Our target was a putative pterin-4-alpha-carbinolamine dehydratase from Neisseriaceae. The site lay mostly near its N-terminus, on helices and loops that mix hydrophobic and charged side chains.

Here is the target: MKLTELECRAGAPRLGAVELDDLLDALPEWALDGDAITREYRFADYYRTIAFVNALAWIAHQADHHPDLSVHYNRVVVRFGTHDAGGVTLNDLICAARCDALLEHAA

And here is the starting binder, a nanobody of 113 residues: QVQLQESGGGLVQAGGSLRLSCAASGNIRHFKVMGWYRQAPGKEREFVAAILSSGVEYYADSVKGRFTISRDNAKNTVYLQMNSLKPEDTAVYYCASLDGKYWGQGTQVTVSS

Here is the predicted structure of the unmutated complex.
């Protein structure tokens, strides 16, 4: 099963610990950090870093689900969490998987 | 090594029911997430349902309320109960593991009007 094939939904509930652990196996580069998941992406230069951020913004816009970003010269830290659910939801995982999929196309 | 074997497909009239089975074998220590996909002629594979080791179920909108996924962890078997079948459900149904590494050969489901 690929998480990118699931649909984000308004009002998604907070994932339980066992459910989250099961699904995080599909996101080996992401880490649980409190009530969110986070990943650092690294690139060769600022142009590629910003290009990734722009592609990510499109994913977030289409999903109506937006991460926190820390954008640097050659890296971006992406943090997905769901404030009104008080933790990680399926929407966070789906969006994280969609961000990872951008790397497959960027080669 | 993991092998997945689907069974239970066939021809059924609209409104009928079928139950698909997926027997997993080999050295799988973790059947954390298993699921069903389907592919109709000329279309891409689409997600149907998934079940976690915890028993939590996920469904595509097109099958929600009509299909039920379940698992028997003792037998390493996943089931898909398909009720109220429609001609649009006609496809080859595939069982798959979480990472997409292991796929069954597929079982044909044909729903006649």
């Amino acid at each position: 099963m690929k998480l990118t094939e699931l649909e984000c939904r308004a009002g998604a509930p907070r994932l339980g610990a066992v459910e989250l652990d099961d699904l995080l196996d599909a996101l080996p580069e992401w880490a649980l950090d409190g009530d969110a998941i986070t990943r650092e992406y690294r690139f060769a230069d600022y142009y590629r870093t910003i290009a990734f951020v722009n592609a990510l913004a499109w994913i977030a816009h289409q999903a109506d689900h937006h991460p926190d970003l820390s954008v640097h010269y050659n890296r971006v830290v992406v943090r997905f969490g769901t404030h009104d659910a008080g933790g990680v939801t399926l929407n966070d995982l789906i969006c994280a998987a969609r961000c990872d999929a951008l790397l497959e196309h960027a080669a | 090594q993991v092998q997945l074997q689907e069974s239970g497909g066939g021809l059924v009239q609209a409104g009928g029911s079928l139950r698909l089975s997926c027997a997993a074998s080999g050295n799988i220590r973790h059947f954390k997430v298993m699921g069903w996909y389907r592919q109709a002629p000329g279309k891409e594979r689409e997600f149907v349902a998934a079940i976690l080791s915890s028993g939590v179920e996920y469904y595509a909108d097109s099958v929600k309320g009509r299909f039920t996924i379940s698992r028997d962890n003792a037998k390493n078997t996943v089931y898909l109960q398909m009720n109220s079948l429609k001609p649009e459900d006609t496809a080859v149904y595939y069982c798959a593991s979480l990472d997409g590494k292991y796929w069954g050969q597929g079982t044909q489901v044909t729903v006649s009007s």

I'll number each chain sequentially, without an antibody scheme. Every structure and every effect on binding was computed, not measured. Substitutions were always in the binder, and each variant was built on and compared with the best design so far, which I'll call the template.

We began with L to P at position 98, in CDR3. The starting design had no reliable placement on the target, so I can't say what L98 touched. The substitution made predicted binding weaker. The variant had no reliable placement either, leaving no contacts to explain the result.

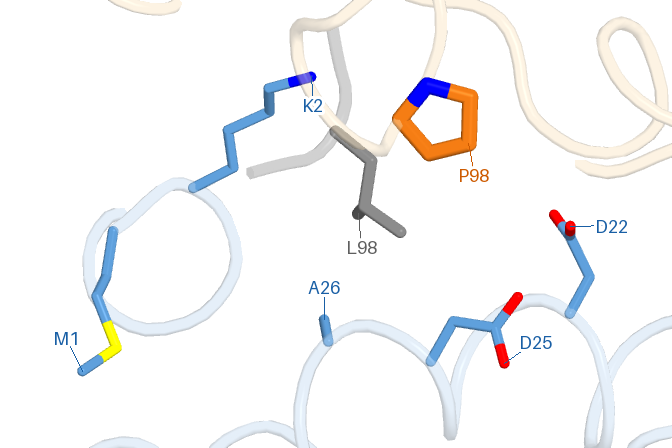
L to P at position 98, with the old side chain gray, the new one orange, and target residues M1, K2, D22, D25 and A26 blue. Here and below, any dashes link polar atoms that lie close in one sampled model; the text counts only contacts that most of the models share.

Next came V to I at position 56, in CDR2, together with G to N at position 100, in CDR3. Neither old residue had assignable contacts. Predicted binding strength seemed higher than for the template, and both substitutions were carried forward. The nanobody now had a defined placement: its N100 packed against target M1 and K2 and hydrogen-bonded to the M1 backbone, while its I56 just grazed target E19. An amide offers hydrogen bonds that glycine cannot, but neither substitution was tested alone.

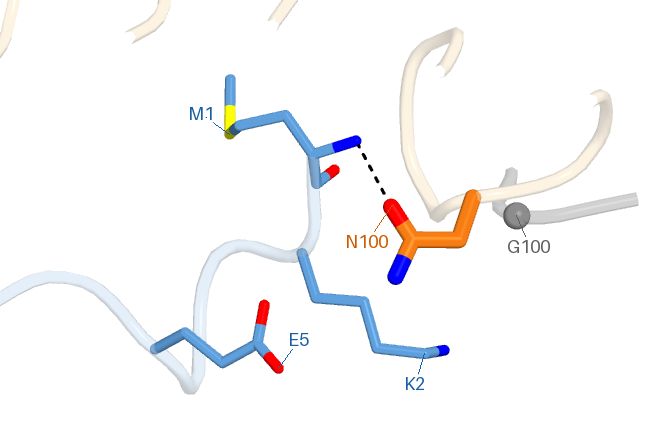
G to N at position 100, beside target M1, K2 and E5.

Then we had S to R at position 97, in CDR3, where serine shared a backbone-to-backbone hydrogen bond with target M1. With arginine, the binder was expected to bind less tightly. Its placement became uncertain, perhaps because a long side chain disturbed that close approach of backbones.

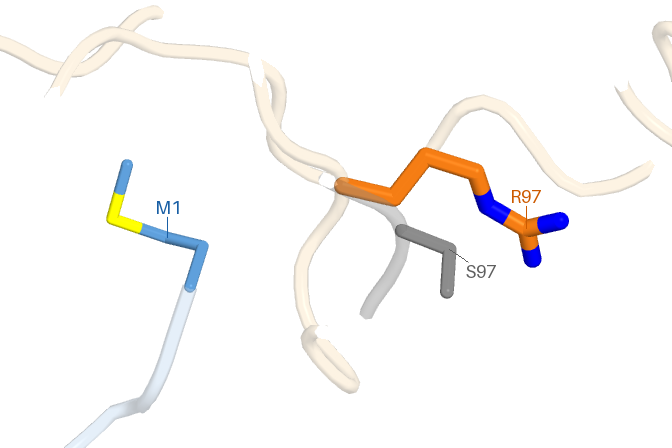
S to R at position 97, with target M1.

Another variant combined Y to F at position 59, in CDR2, with S to R at position 97. The tyrosine had brushed target R9, and the serine had its backbone bond to target M1. In this model, the pair appeared to leave the binder worse at binding. No dependable complex emerged. Arginine had already been unfavorable alone, so we learned little about the phenylalanine.

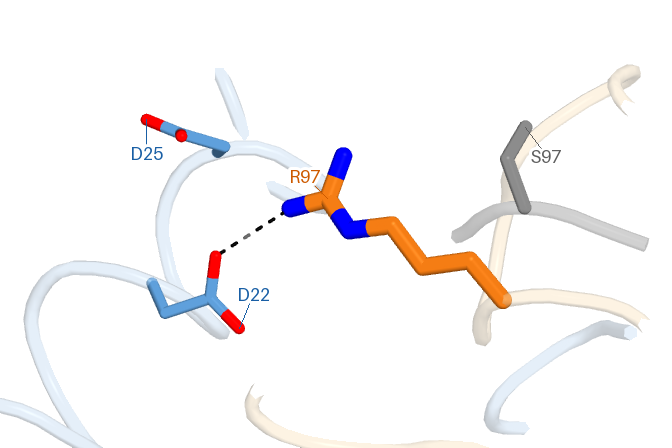
S to R at position 97, with target D22 and D25.

Now consider L to K at position 52, in CDR2, where leucine rested against target E19. Here's my read on the prediction: probably a large loss in affinity. You might have expected a salt bridge, but the binder could no longer be placed with confidence. Possibly this spot needed nonpolar packing more than an opposite charge.

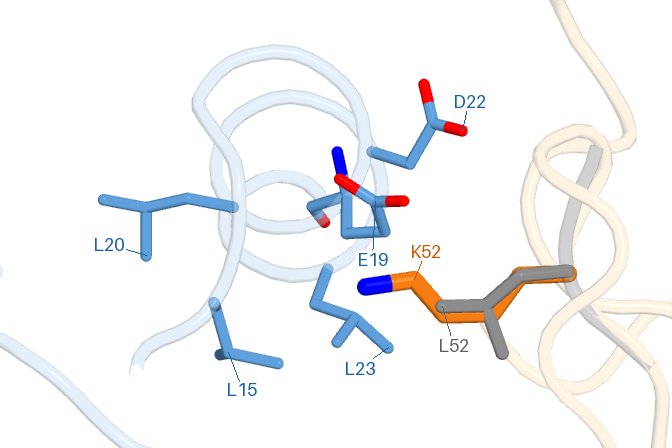
L to K at position 52, overlaid on the template's pose, near target L15, E19, D22 and L23.

Nearby came A to Q at position 50, where alanine packed against target M1. This made predicted binding much weaker. The binding geometry was no longer clear, and I suspect the longer, polar glutamine did not fit where a methyl group had met the methionine.

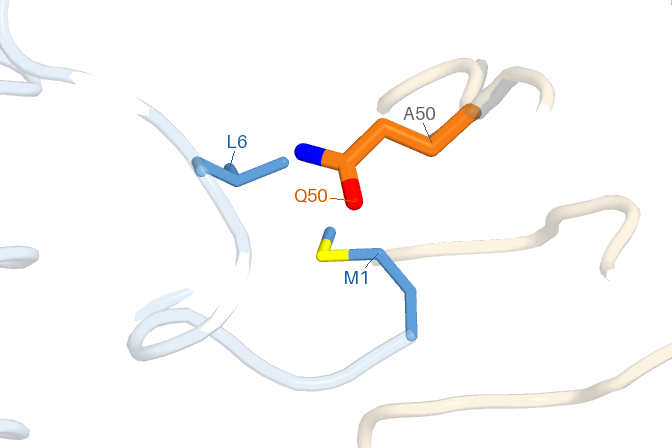
A to Q at position 50, overlaid on the template's pose, near target M1 and L6.

With L to R at position 52, we returned to the leucine lying against target E19. Computed binding strength seemed far lower than for the template. Again there was no trustworthy placement. Both long, positive side chains had now fared badly here, which suggested that a neighboring acid was not enough reason to give up a hydrophobic residue.

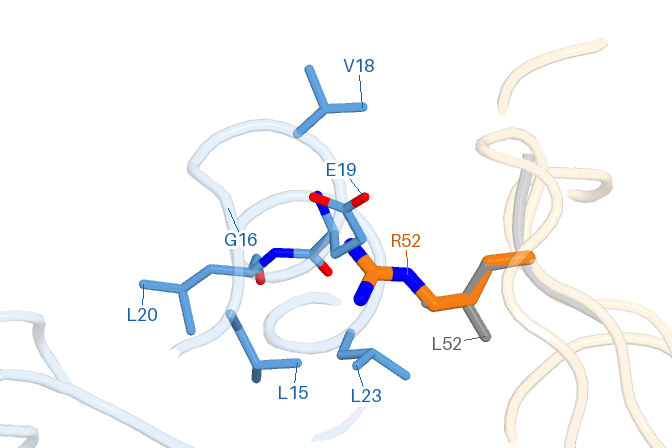
L to R at position 52, overlaid on the template's pose, near target L15, V18, E19 and L23.

Back in CDR3, we had D to Y at position 99. The aspartate formed a salt bridge with target K2, packed on target A26 and shared a backbone hydrogen bond with target M1. With tyrosine, the binder was expected to hold less tightly. The complex was poorly defined, and removing the charge that paired with the lysine was a plausible cause.

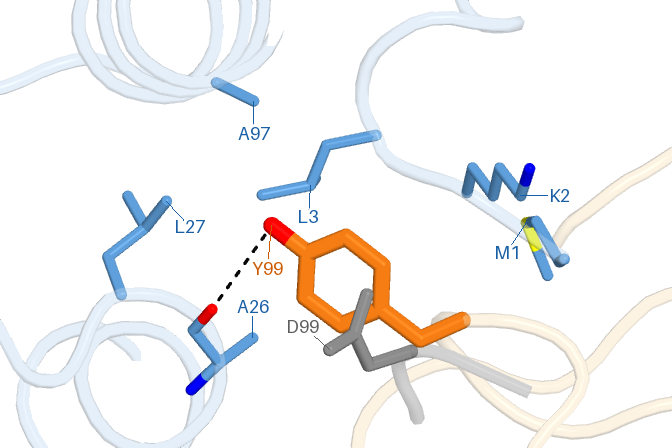
D to Y at position 99, among target M1, K2, L3 and A26.

Next door came L to I at position 98. In the template, this leucine lay against target L23, D25 and A26. In the model, isoleucine appeared to leave the binder worse at binding. It had no settled placement. Since the two residues are isomers, shape probably mattered, perhaps the branch next to isoleucine's backbone.

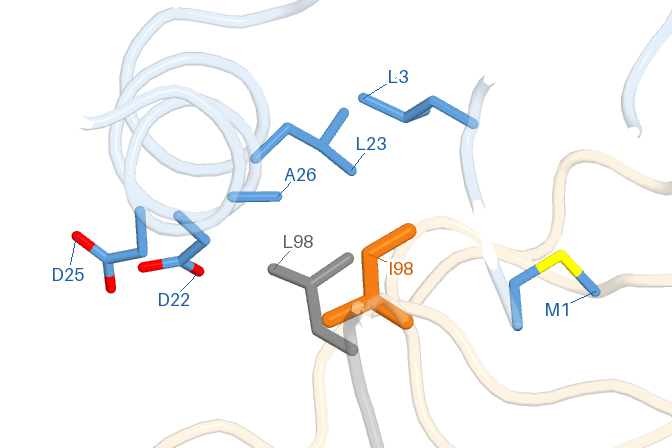
L to I at position 98, facing target L3, L23, D25 and A26.

What about L to Y at position 98, replacing that same leucine on target L23, D25 and A26? My read on the prediction: probably a large gain in affinity. This became the template. The tyrosine packed against target L3, L23 and A26 and hydrogen-bonded to the L23 backbone. Elsewhere, binder R29, L52 and E57 gained contacts with target D22, L90 and R9, respectively, and binder K64 no longer sat near the like-charged target R9. The ring likely filled a hydrophobic patch while its hydroxyl secured it.

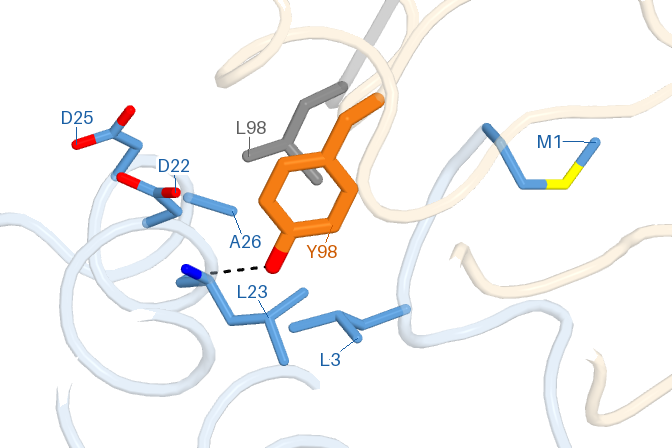
L to Y at position 98, facing target L3, L23, D25 and A26.

The following variant paired I to F at position 56 with D to P at position 99. The isoleucine only skimmed target R9, while the aspartate had backbone hydrogen bonds to target M1 and K2, the K2 salt bridge, and packing on K2 and A26. Together, the substitutions made predicted binding much weaker. No credible placement remained. Proline lacks both the charge and a backbone NH, though the phenylalanine could also have contributed.

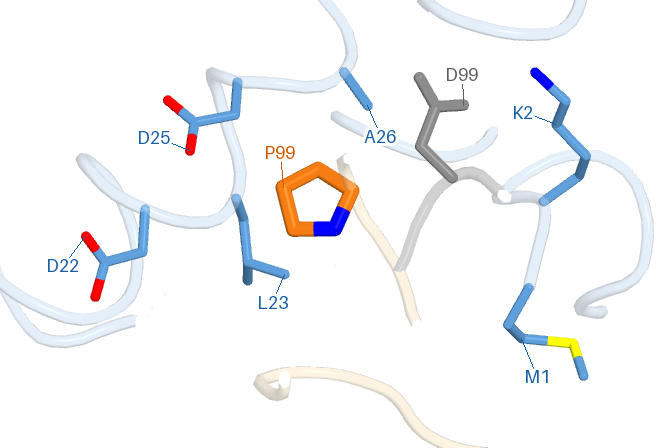
D to P at position 99, overlaid on the template's pose, near target M1, K2 and A26.

Then came D to S at position 99, replacing the same aspartate at target M1, K2 and A26. Modelled binding strength seemed far below the template's. Serine kept only the backbone bond to target M1. That bond alone was apparently insufficient without the salt bridge and the other contacts.

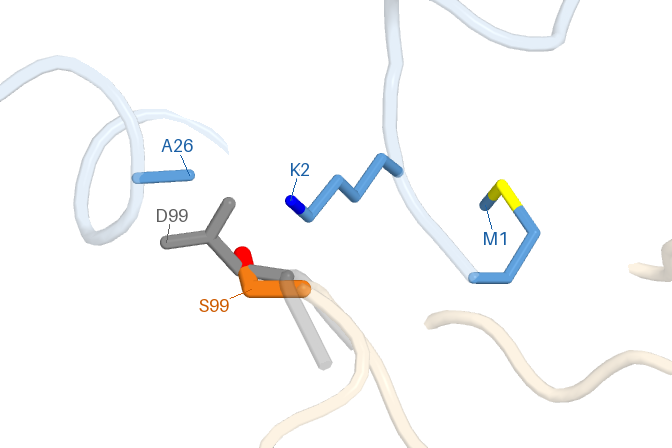
D to S at position 99, with target M1, K2 and A26.

In CDR2, Y to I at position 58 replaced a ring that lay against target L6, R9 and L90. With isoleucine, the binder was expected to bind less tightly. The new residue reached both leucines but not the arginine. Binder L52 shifted from target L90 to E19, binder S53 also engaged E19, and binder F47 lost target M1 and E5. The broad ring probably spanned this patch better.

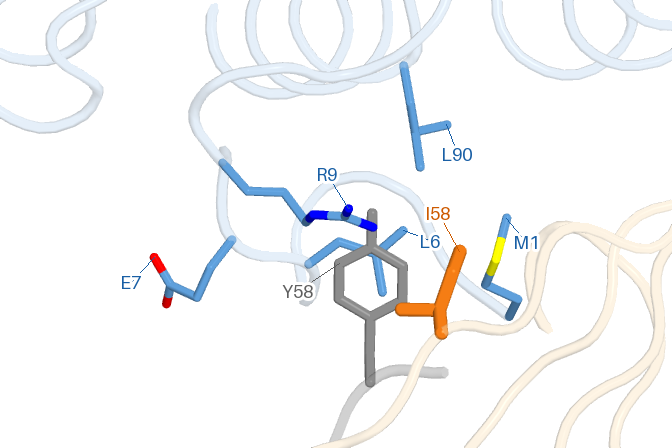
Y to I at position 58, beside target L6, R9 and L90.

Over in CDR1, we had V to L at position 33, where valine touched target M1. In this model, leucine appeared to leave the binder far better at binding, and it joined the template. It packed on both M1 and L6 of the target. Meanwhile, binder L52 and S53 gained contacts with target E19, and binder I56 settled against target R9. One extra carbon of reach seemed to let it bridge two hydrophobic residues.

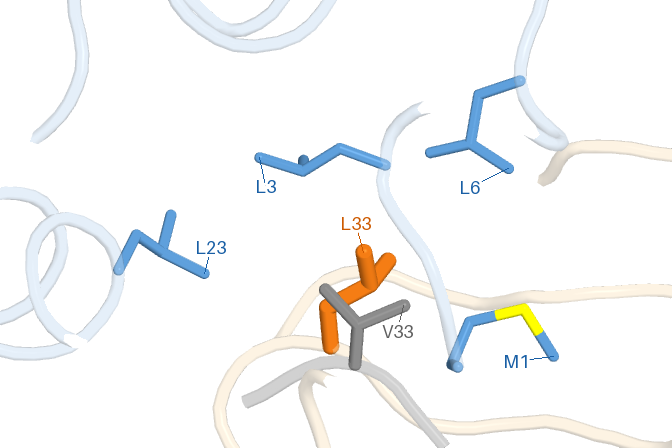
V to L at position 33, among target M1, L3, L6 and L23.

Next was Y to G at position 98, where tyrosine contacted target L3, L23 and A26 and bonded to the L23 backbone. I read this prediction as a probable loss in affinity. Glycine made only glancing contact with target M1, and binder S97 and D99 both lost their backbone bonds to that residue. So the ring may also have held its neighbors in place.

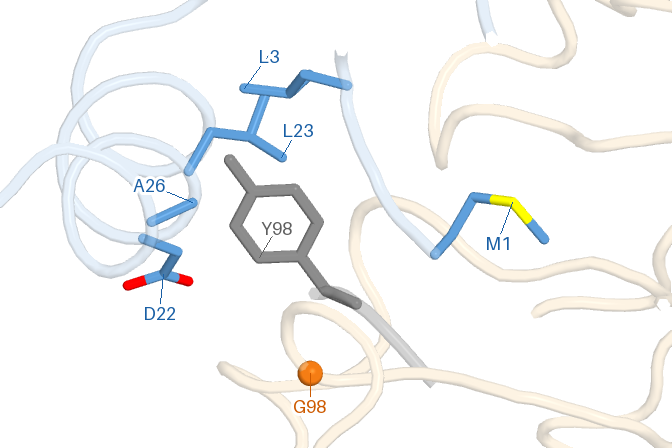
Y to G at position 98, with target M1, L3, L23 and A26.

Y to H at position 98 started from those same tyrosine contacts. It made predicted binding weaker. Yet histidine kept all three packing partners and the hydrogen bond, so the local contacts didn't explain the result. Among several shifts elsewhere, binder K32 lost its salt bridge with target D22, and binder Y37 its hydrogen bond to target E5. Perhaps a smaller, more polar ring suited the target's leucines less well.

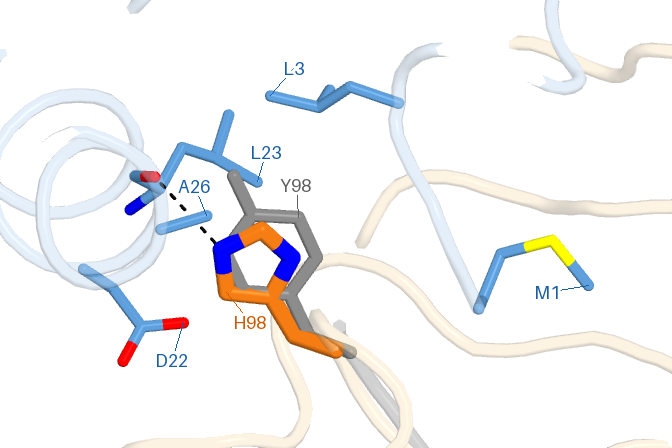
Y to H at position 98, facing target L3, D22, L23 and A26.

D to Y at position 99 then came up on this template, with aspartate still engaging target M1, K2 and A26. Predicted binding strength seemed lower than for the template. Tyrosine preserved the backbone bond to target M1 and the packing on A26, but lost K2. As with serine, that pointed to the value of the salt bridge.

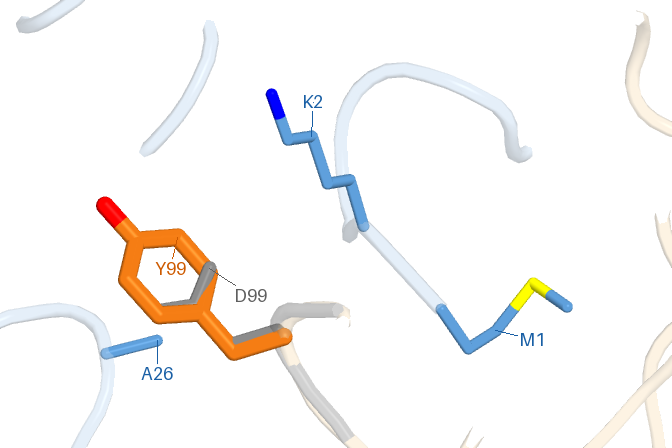
D to Y at position 99, with target M1, K2 and A26.

Now take S to L at position 97, where serine's contact was its backbone bond to target M1. With leucine, the binder was expected to bind much less tightly. That bond survived, but binder R29 lost its packing and salt bridge with target D22, and binder K32 lost target L23. New contacts from binder F47 to target E7 and binder S54 to target E19 apparently didn't compensate. As with arginine, bulk here may have changed how the nanobody sat.

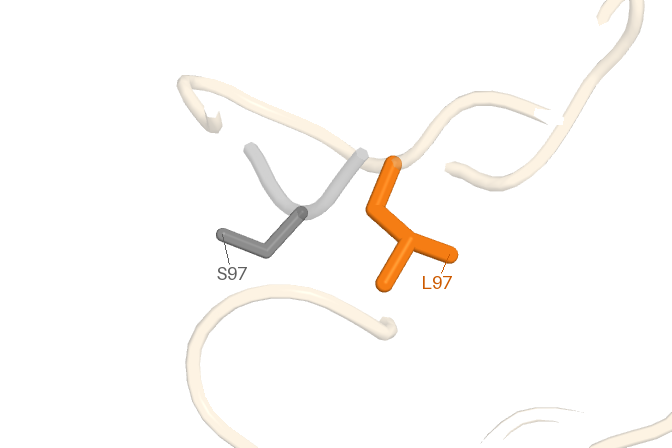
S to L at position 97, with no target residue close enough to be drawn.

The best design, then, carried V to L at position 33, V to I at position 56, L to Y at position 98 and G to N at position 100. It was predicted to bind far better than the start, with a confidently modelled interface.

Here is its sequence: QVQLQESGGGLVQAGGSLRLSCAASGNIRHFKLMGWYRQAPGKEREFVAAILSSGIEYYADSVKGRFTISRDNAKNTVYLQMNSLKPEDTAVYYCASYDNKYWGQGTQVTVSS

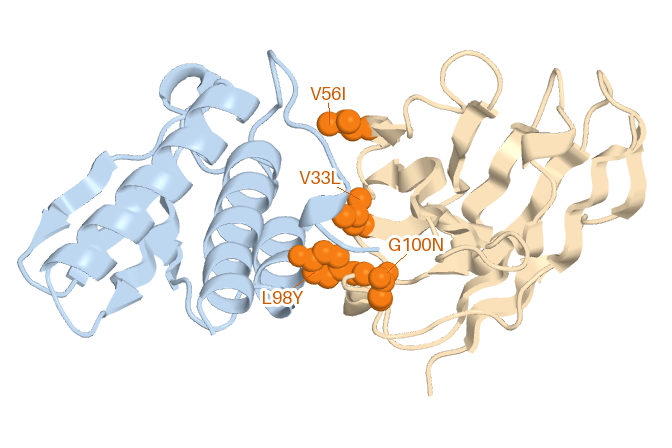
The whole final complex, with the target pale blue, the binder pale orange and the side chains that differ from the start as orange spheres.

So what did this target want? The predictions favored a binder that surrounded the target's N-terminal M1. Binder S97, D99 and N100 hydrogen-bonded to its backbone, while binder L33, A50 and the framework residues Y37 and F47 packed around it. Leucine at position 33 also reached target L6.

Around that center, they favored tyrosine at position 98 for target L3, L23 and A26, aspartate at 99 for target K2, an aromatic ring at 58 across target L6, R9 and L90, and leucine at 52 against target E19 and L90. Binder R29 and K32 supplied positive charge to the target's acidic stretch of D21, D22 and D25, although neither was varied.

The predictions disfavored bulk at positions 50 and 97, positive charge at 52, and loss of the acid at 99 or of the tyrosines at 58 and 98. They rewarded longer reach where a side chain could meet more hydrophobic surface, with small residues kept where the two proteins already came close.